# Designing a nanobody against a plant LOV domain

The target is a LOV domain-containing protein from rosids.

Target sequence: MESQLARIEQSFNARYSLRVREALDELHHNFTITDPAFPGHPIVFASRGFLKMSGFLREEVVGNNGRIFQGPKTNRKTVMEIREAIREERAVRVHILNYRKDGTPFWMLFQMSPVFSKEDGSGVHFIGVQVPLREAKN

Starting nanobody, numbered sequentially rather than by an antibody scheme: QVQLQESGGGLVQAGGSLRLSCAASGTTYILNIMGWYRQAPGKERELVAGIIIPDITSYADSVKSRFTISRDNAKNTVYLQMNSLKPEDTAVYYCAAILFSRNINLYWGQGTQVTVSS

A model of the two together, with the target as the first chain:
């Protein structure tokens, strides 16, 4: 865990310059970027909007798989649709029930797209945009 | 290398319209994040509009409802439709894009001048 987190942090700082991070955050959207080249398919970037919406600190998000936002009422079939889209390297658009750090369930529109460049030999990343829809009861 | 080429700038009367285009070349993949910035004399460059594919957009407050960003995914081209132009919109407009690769980079076009006369 510590060595993977250190590798993620080193990769993050080398790949996402301050100017790039500022440009991403200026879009004022809630999104994450993941890198399946690391074990567990972790989040490597989370926008400030996403951290505010979810209630998590960056350190609690980066290095973890996006499943950490799921909970008891999250539909398993929807999760499997996301996993299938990742495996097939295709876009997906779903409604999914996620949980804030304080345990509050909320519905979100999740739009995920692959990002890659074969020209320089890099692998595939995924951009996941999360649009909160409404809080859920229970 | 990713290269961005803007077009469509020019001189227009207040209240008029212009449509900017930005074509990306030097990559075979769709650029997932593109946008428009502007810089007026003596001011800092500011984001005008951005788009995350497929259709998630954002706008500066000063241009909301007047400007529309859109994208042709097949051509890696982004557009900025500018309506109800004001003298305050006078600036050099720059296309920007983020290429996701081993080194994630922010690319800029050379800029196109938009001048709105009163």
């Amino acid at each position: 865990m510590e060595s993977q987190l250190a590798r993620i942090e080193q990769s993050f700082n080398a790949r996402y310059s301050l100017r790039v991070r500022e440009a991403l955050d200026e879009l004022h959207h809630n999104f994450t970027i993941t890198d399946p080249a690391f074990p567990g398919h972790p989040i490597v970037f989370a926008s400030r909007g996403f951290l505010k919406m979810s209630g998590f600190l960056r350190e609690e998000v980066v290095g973890n798989n996006g499943r950490i936002f799921q909970g008891p009422k999250t539909n398993r079939k929807t999760v499997m649709e996301i996993r299938e889209a990742i495996r097939e390297e295709r876009a997906v658009r779903v409604h999914i029930l996620n949980y804030r750090k304080d345990g509050t369930p909320f519905w979100m529109l999740f739009q995920m797209s692959p990002v890659f460049s074969k020209e320089d030999g890099s692998g595939v990343h995924f951009i996941g945009v999360q649009v909160p829809l409404r809080e859920a009861k229970n | 290398q990713v290269q961005l080429q803007e077009s469509g700038g020019g001189l227009v009367q207040a209240g008029g319209s212009l449509r900017l285009s930005c074509a990306a070349s030097g990559t075979t993949y769709i650029l997932n994040i593109m946008g428009w910035y502007r810089q007026a004399p003596g001011k800092e460059r500011e984001l005008v509009a951005g788009i995350i594919i497929p259709d998630i957009t954002s706008y500066a407050d000063s241009v909301k409802s007047r400007f529309t960003i859109s994208r042709d995914n097949a051509k890696n081209t982004v557009y900025l439709q500018m309506n109800s132009l004001k003298p305050e919109d006078t600036a050099v407009y720059y296309c920007a894009a983020i290429l996701f690769s081993r080194n994630i980079n922010l690319y800029w076009g050379q800029g196109t001048q938009v001048t709105v006369s009163s």

Every structure and binding outcome here is a computed prediction, not a measurement.

## 1. Asn105 to Phe

Asn105, in the binder's CDR3, only grazes target Val20. Introducing Phe is predicted to leave affinity about the same. The ring reaches Val20 no better, so the added hydrophobic surface probably goes unused. The starting design remains the running best.

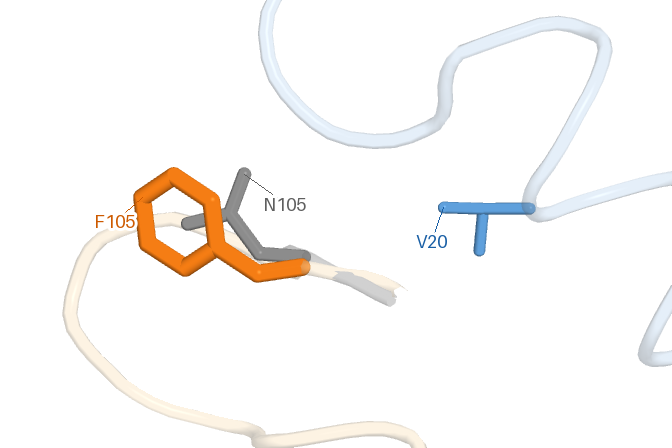
Asn105 to Phe beside target Val20, with the old side chain gray, the new one orange and target residues blue. In every panel, a dashed line is a polar contact in that particular model; only those that persist from model to model count as bonds in the text.

## 2. Ile98 to Glu

Binder Ile98, in CDR3, rests against Leu24 on a target helix. Substituting Glu greatly weakens predicted binding and is rejected. The variant has no reliable modelled pose, but a charged carboxylate is plausibly a poor partner for this nonpolar surface.

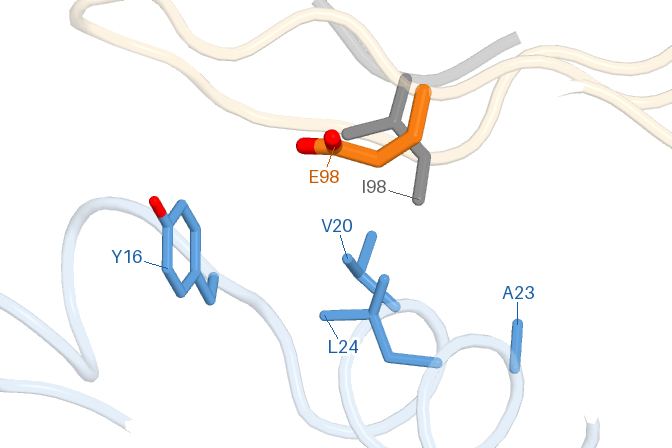
Ile98 to Glu, with target Tyr16, Val20, Ala23 and Leu24.

## 3. Leu106 to Trp

Leu106, in CDR3, brushes target Arg19, Val20 and Ala23. The Trp variant is predicted to bind less tightly than the running best and is dropped. Trp lies against Arg19 and Ala23, but binder Tyr29 loses its hydrogen bond to the target's Lys118 backbone. The larger ring may shift how the binder sits.

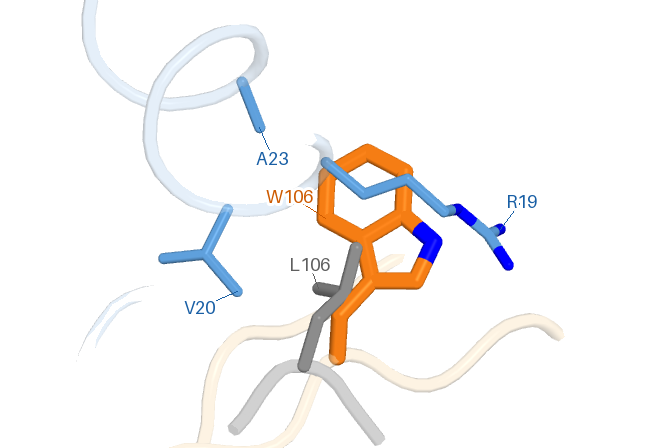
Leu106 to Trp, with target Arg19, Val20 and Ala23.

## 4. Tyr29 to Leu and Asn32 to Phe

In CDR1, Tyr29 lies along target Phe116, Ser117 and Lys118, hydrogen-bonding to the Lys118 backbone, while Asn32 meets target Val115 and Ile127. With both substitutions engineered in, the target is expected to find an essentially unchanged partner. Neither new residue keeps a lasting contact, suggesting that the original contacts contribute little here. The pair is not kept.

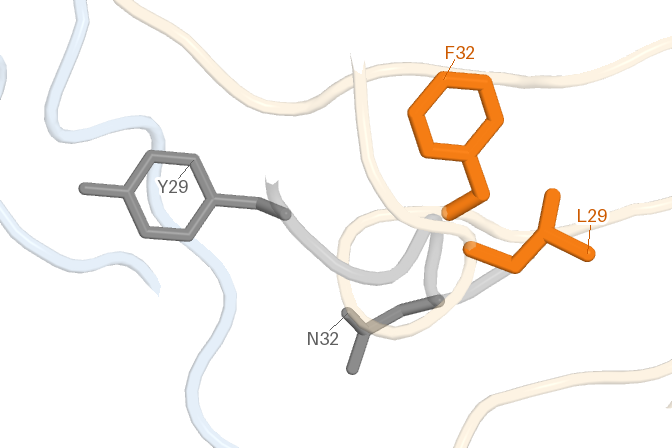
Tyr29 to Leu and Asn32 to Phe, with the old binder overlaid on the new pose and no target residue near enough to draw.

## 5. Gly26 to Tyr

Gly26, in CDR1, makes no consistent target contact. In the Tyr variant, the binder's modelled hold is about the same. Tyr also fails to engage the target, which probably explains the indifference, and Gly stays.

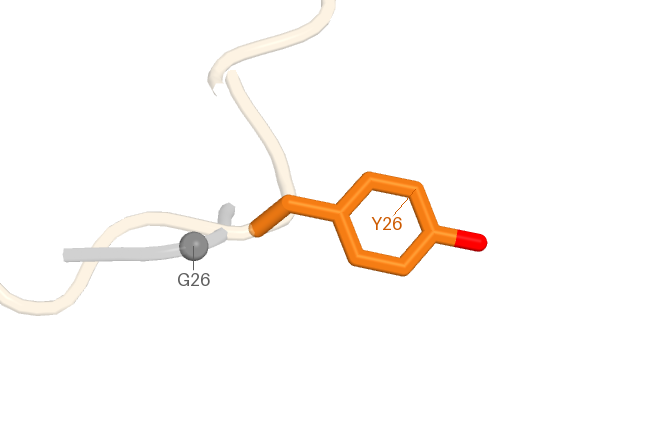
Gly26 to Tyr, with no target residue near enough to draw.

## 6. Arg102 to Gln and Ile104 to Val

In CDR3, Arg102 skims target Arg15. Ile104 sits against target Arg15 and Tyr16 and forms a backbone-to-backbone hydrogen bond with Arg15. These substitutions together reinforce the predicted interaction, giving a new running best.

Gln102 makes a backbone hydrogen bond to Arg15, while Val104 keeps the Ile contacts and adds target Val20. Removing a positive charge near Arg15 may help, as may a smaller side chain against the helix, but this variant cannot separate the two.

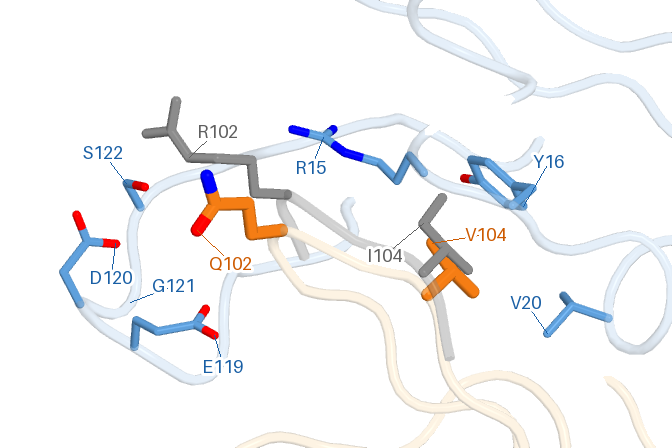
Arg102 to Gln and Ile104 to Val, with target Arg15, Tyr16, Val20 and the Glu119 to Ser122 stretch.

## 7. Ile53 to Val

Ile53, in CDR2, lightly touches target Gln111 and Ser113. Introducing Val leaves predicted affinity roughly level. Only the faint Ser113 contact remains, so the lost methyl group seems to matter little in this design. Ile is retained.

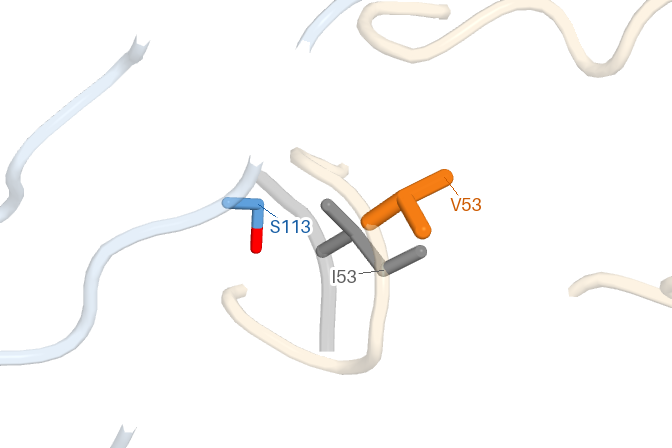
Ile53 to Val beside target Ser113.

## 8. Ile33 to Arg and Asn103 to Ile

In the running best, CDR1 Ile33 leans on target Leu27, and CDR3 Asn103 grazes target Ala14 and Arg15. The pair sharply weakens predicted binding and is discarded. No dependable pose emerges. Placing a charged Arg among nonpolar residues is a plausible cause, though Ile103 could also contribute.

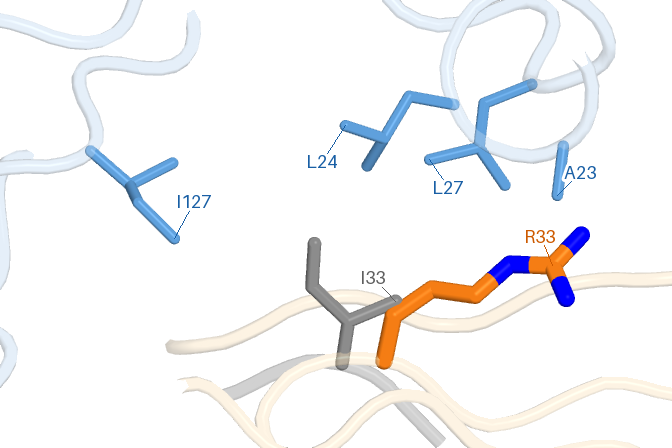
Ile33 to Arg, with target Ala23, Leu24, Leu27 and Ile127.

## 9. Ile98 to Ala and Leu99 to Val

These CDR3 neighbors contact target Leu24 and Lys118, respectively. The double variant is predicted to bind far less tightly than the running best and is set aside. Ala98 hardly reaches Leu24, and Val99 loses steady contact altogether. A new salt bridge from binder Arg45 to target Glu26 apparently cannot make up for the lost packing.

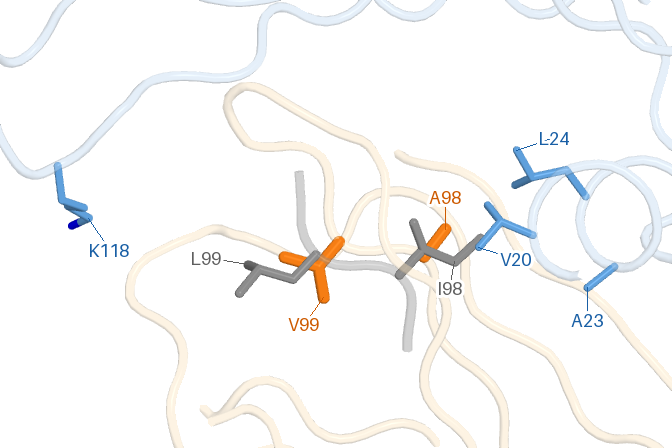
Ile98 to Ala and Leu99 to Val, with target Val20, Ala23, Leu24 and Lys118.

## 10. Ile98 to Thr

This variant changes only binder Ile98, the partner of target Leu24. With Thr engineered in, the target is expected to find a much looser partner, so Ile stays. Thr makes no lasting contact, and framework Tyr37 loses its hydrogen bond to target Glu26. Thr is branched like Ile but smaller and polar. Together with the Glu and Ala variants, this suggests a need for a sizeable nonpolar side chain.

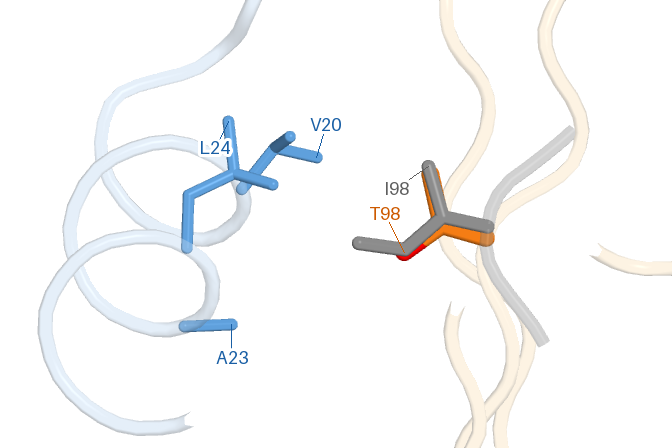
Ile98 to Thr, with target Val20, Ala23 and Leu24.

## 11. Ile52 to Val and Leu106 to Tyr

CDR2 Ile52 contacts target Leu27, His29 and Val129, while CDR3 Leu106 meets target Arg19. In this variant the predicted hold is weaker, and neither substitution is kept. Val52 loses Leu27, Tyr106 adds target Ala23, and binder Thr57 loses its backbone hydrogen bond to His29. Either substitution could be responsible, although the result echoes the earlier aromatic at 106.

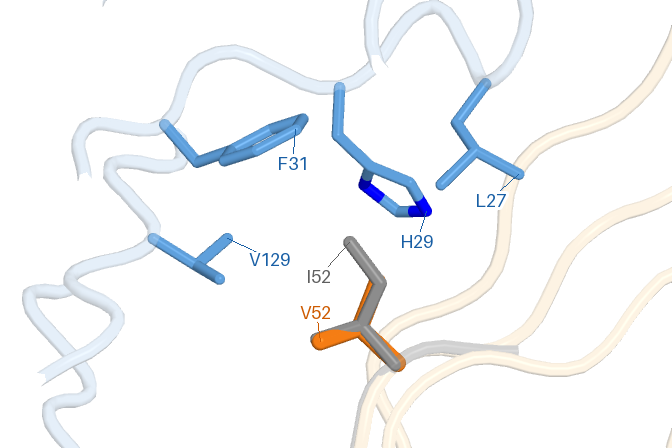
Ile52 to Val, with target Leu27, His29, Phe31 and Val129.

## 12. Asn103 to Leu

Asn103, in CDR3, has only glancing contact with target Ala14 and Arg15. Leu reinforces the modelled interaction, and this variant becomes the running best. Its own contacts are just as light, but binder Asn32 now meets target Val115, and binder Ile98 reaches target Val20. The benefit may be indirect, through how the loop settles.

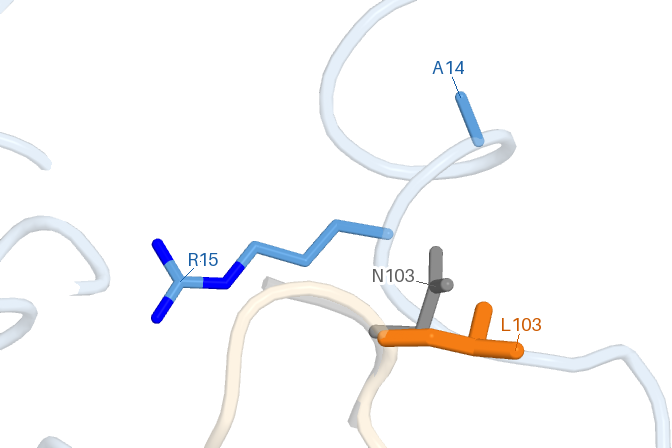
Asn103 to Leu, with target Ala14 and Arg15.

## 13. Tyr29 to Ile

By now, CDR1 Tyr29 merely brushes target Ser117. Introducing Ile lowers predicted affinity, so Tyr stays. Ile makes no persistent contact, and binder Ser58 loses target His28 and His29 while other contacts form around target Ile127. Since the earlier variant carrying Leu29 was tolerated, the loss of Tyr's own contact is not a convincing explanation.

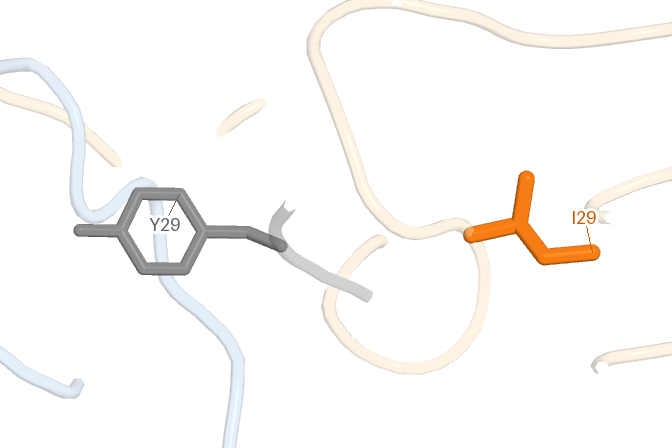
Tyr29 to Ile, with the old binder overlaid on the new pose and no target residue near enough to draw.

## 14. Gln102 to Leu

Gln102, in CDR3, now rests against target Ser122. Substituting Leu improves predicted binding and is carried forward as the running best. Leu only skims target Arg15 and Ser122, while binder Ser58 gains a hydrogen bond to target His29. Like Gln, Leu avoids a positive charge near Arg15, but its contacts do not explain the further gain.

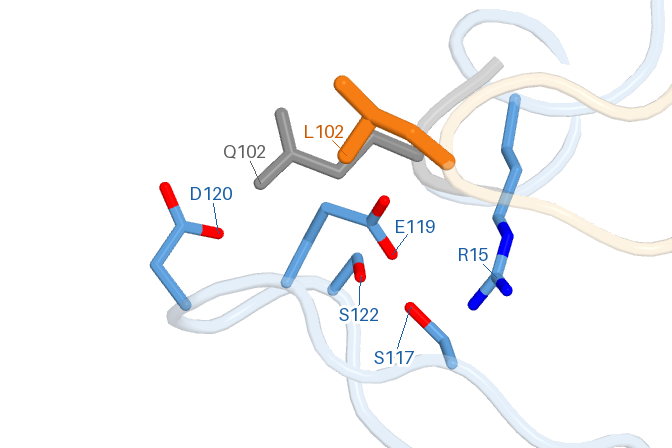
Gln102 to Leu, with target Arg15, Ser117, Glu119, Asp120 and Ser122.

## 15. Tyr29 to Phe and Met34 to Ser

Neither CDR1 residue consistently touches the target in the running best. The variant is predicted to bind less tightly and is dropped. The new residues also stay clear of the target, yet binder Ile53 and Pro54 lose their contacts with target Gln111. Position 34 usually points into a nanobody's core, so Ser might loosen support for the loops, though its effect is not isolated.

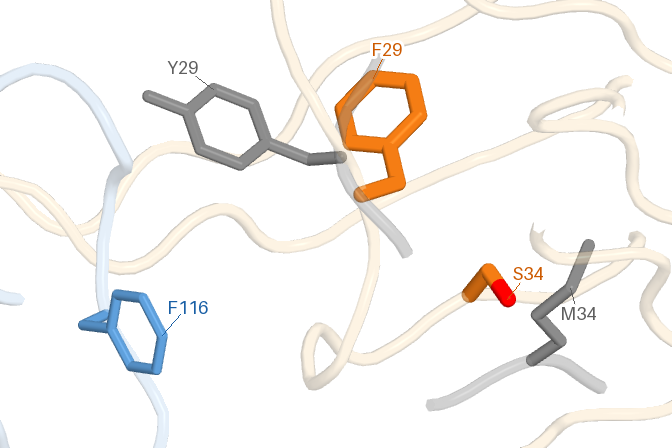
Tyr29 to Phe and Met34 to Ser, with target Phe116.

## 16. Val104 to Ile

CDR3 Val104 nestles against target Arg15, Tyr16 and Val20, with a backbone hydrogen bond to Arg15. With the original Ile restored, the target is expected to find a much looser partner, so Val stays.

Ile keeps the same local contacts, but CDR2 rearranges: binder Ile53 and Ile56 lose backbone hydrogen bonds to target Gln111 and His29, respectively, while others form nearby. The extra methyl group may tilt the binder. This single substitution supports a role for Val104 in the gain of variant 6.

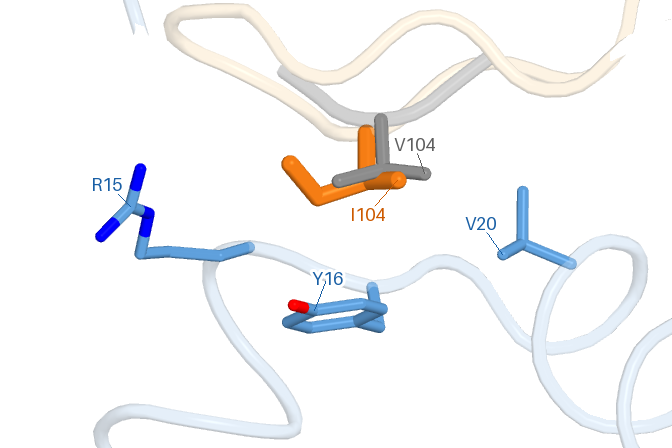
Val104 to Ile, with target Arg15, Tyr16 and Val20.

## 17. Tyr29 to Phe and Ser101 to Gly

CDR1 Tyr29 has no stable target contact, while CDR3 Ser101 makes a backbone hydrogen bond to target Arg15. In this variant the computed hold is weaker, and the running best stands. Gly keeps that bond, and Phe remains unengaged. Gly may make CDR3 too flexible, but Phe29 could equally be responsible.

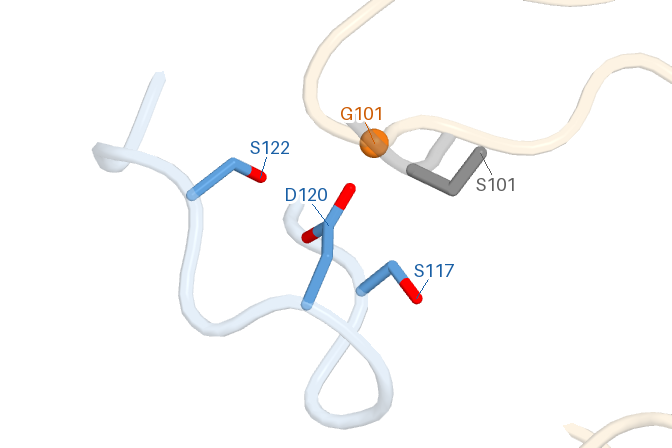
Ser101 to Gly, with target Ser117, Asp120 and Ser122.

## 18. Tyr29 to Phe and Ile53 to Val

Tyr29 again starts without a steady partner, and CDR2 Ile53 forms a backbone hydrogen bond with target Gln111. Together the substitutions severely undermine the predicted interaction and are rejected. Val keeps its bond and Phe gains no contact, while binder Ser58 loses its hydrogen bond to target His29.

These changes hardly explain so large a drop. Val53 was tolerated in an earlier design, and every Phe29 variant fares worse, which casts suspicion on Phe29, although it is never tested alone.

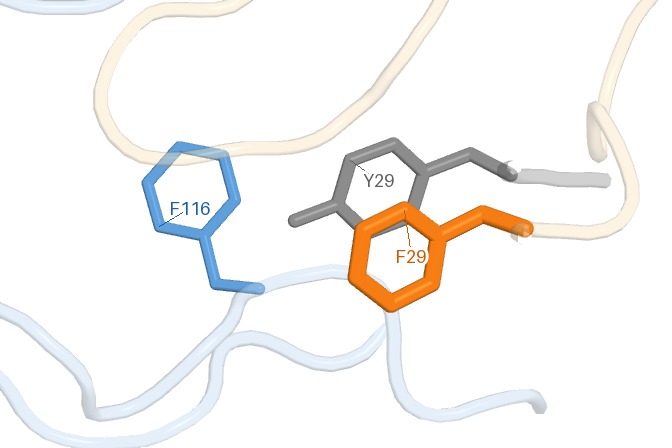
Tyr29 to Phe beside target Phe116.

## The final design

The best design overall is variant 14. It differs from the start by Arg102 to Leu, Asn103 to Leu and Ile104 to Val, all in CDR3. It is predicted to bind far better than the start, with moderate confidence in the modelled interface.

Final sequence: QVQLQESGGGLVQAGGSLRLSCAASGTTYILNIMGWYRQAPGKERELVAGIIIPDITSYADSVKSRFTISRDNAKNTVYLQMNSLKPEDTAVYYCAAILFSLLVNLYWGQGTQVTVSS

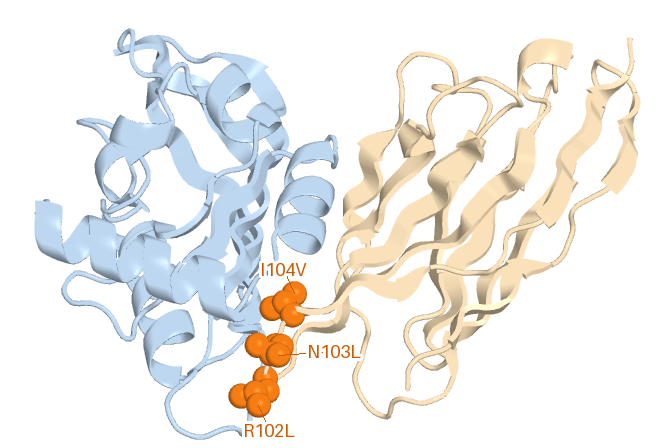
The final complex, with the target pale blue, the binder pale orange and the changed side chains as orange spheres.

## What this target wants from a binder

The predictions favor a largely nonpolar CDR3. Binder Ile98 covers target Leu24, and Phe100 meets target Tyr16, Val115 and Ile127. Compact Val104 fits against target Arg15, Tyr16 and Val20, while binder positions 101 and 104 make backbone hydrogen bonds to Arg15. Leu is favored at 102 and 103 despite little direct contact.

CDR2 supplies a second contact area, though its roles are less directly tested. Binder Ile52 and Ile56 offer aliphatic side chains to target His29 and Val129, Ser58 hydrogen-bonds to His29, and Asp55 forms a salt bridge with target Arg93. Nearby, binder Ile33 and Leu47 meet target Leu27, and binder Tyr37 hydrogen-bonds to target Glu26.

The predictions argue against small, polar or charged residues at binder position 98, Ile in place of Val at 104, Ile at 29 and Trp at 106. Arg33, Phe29 and Tyr106 also warrant caution, though each appears only alongside another substitution. Adding aromatic bulk at 26 or 105 brings no predicted benefit.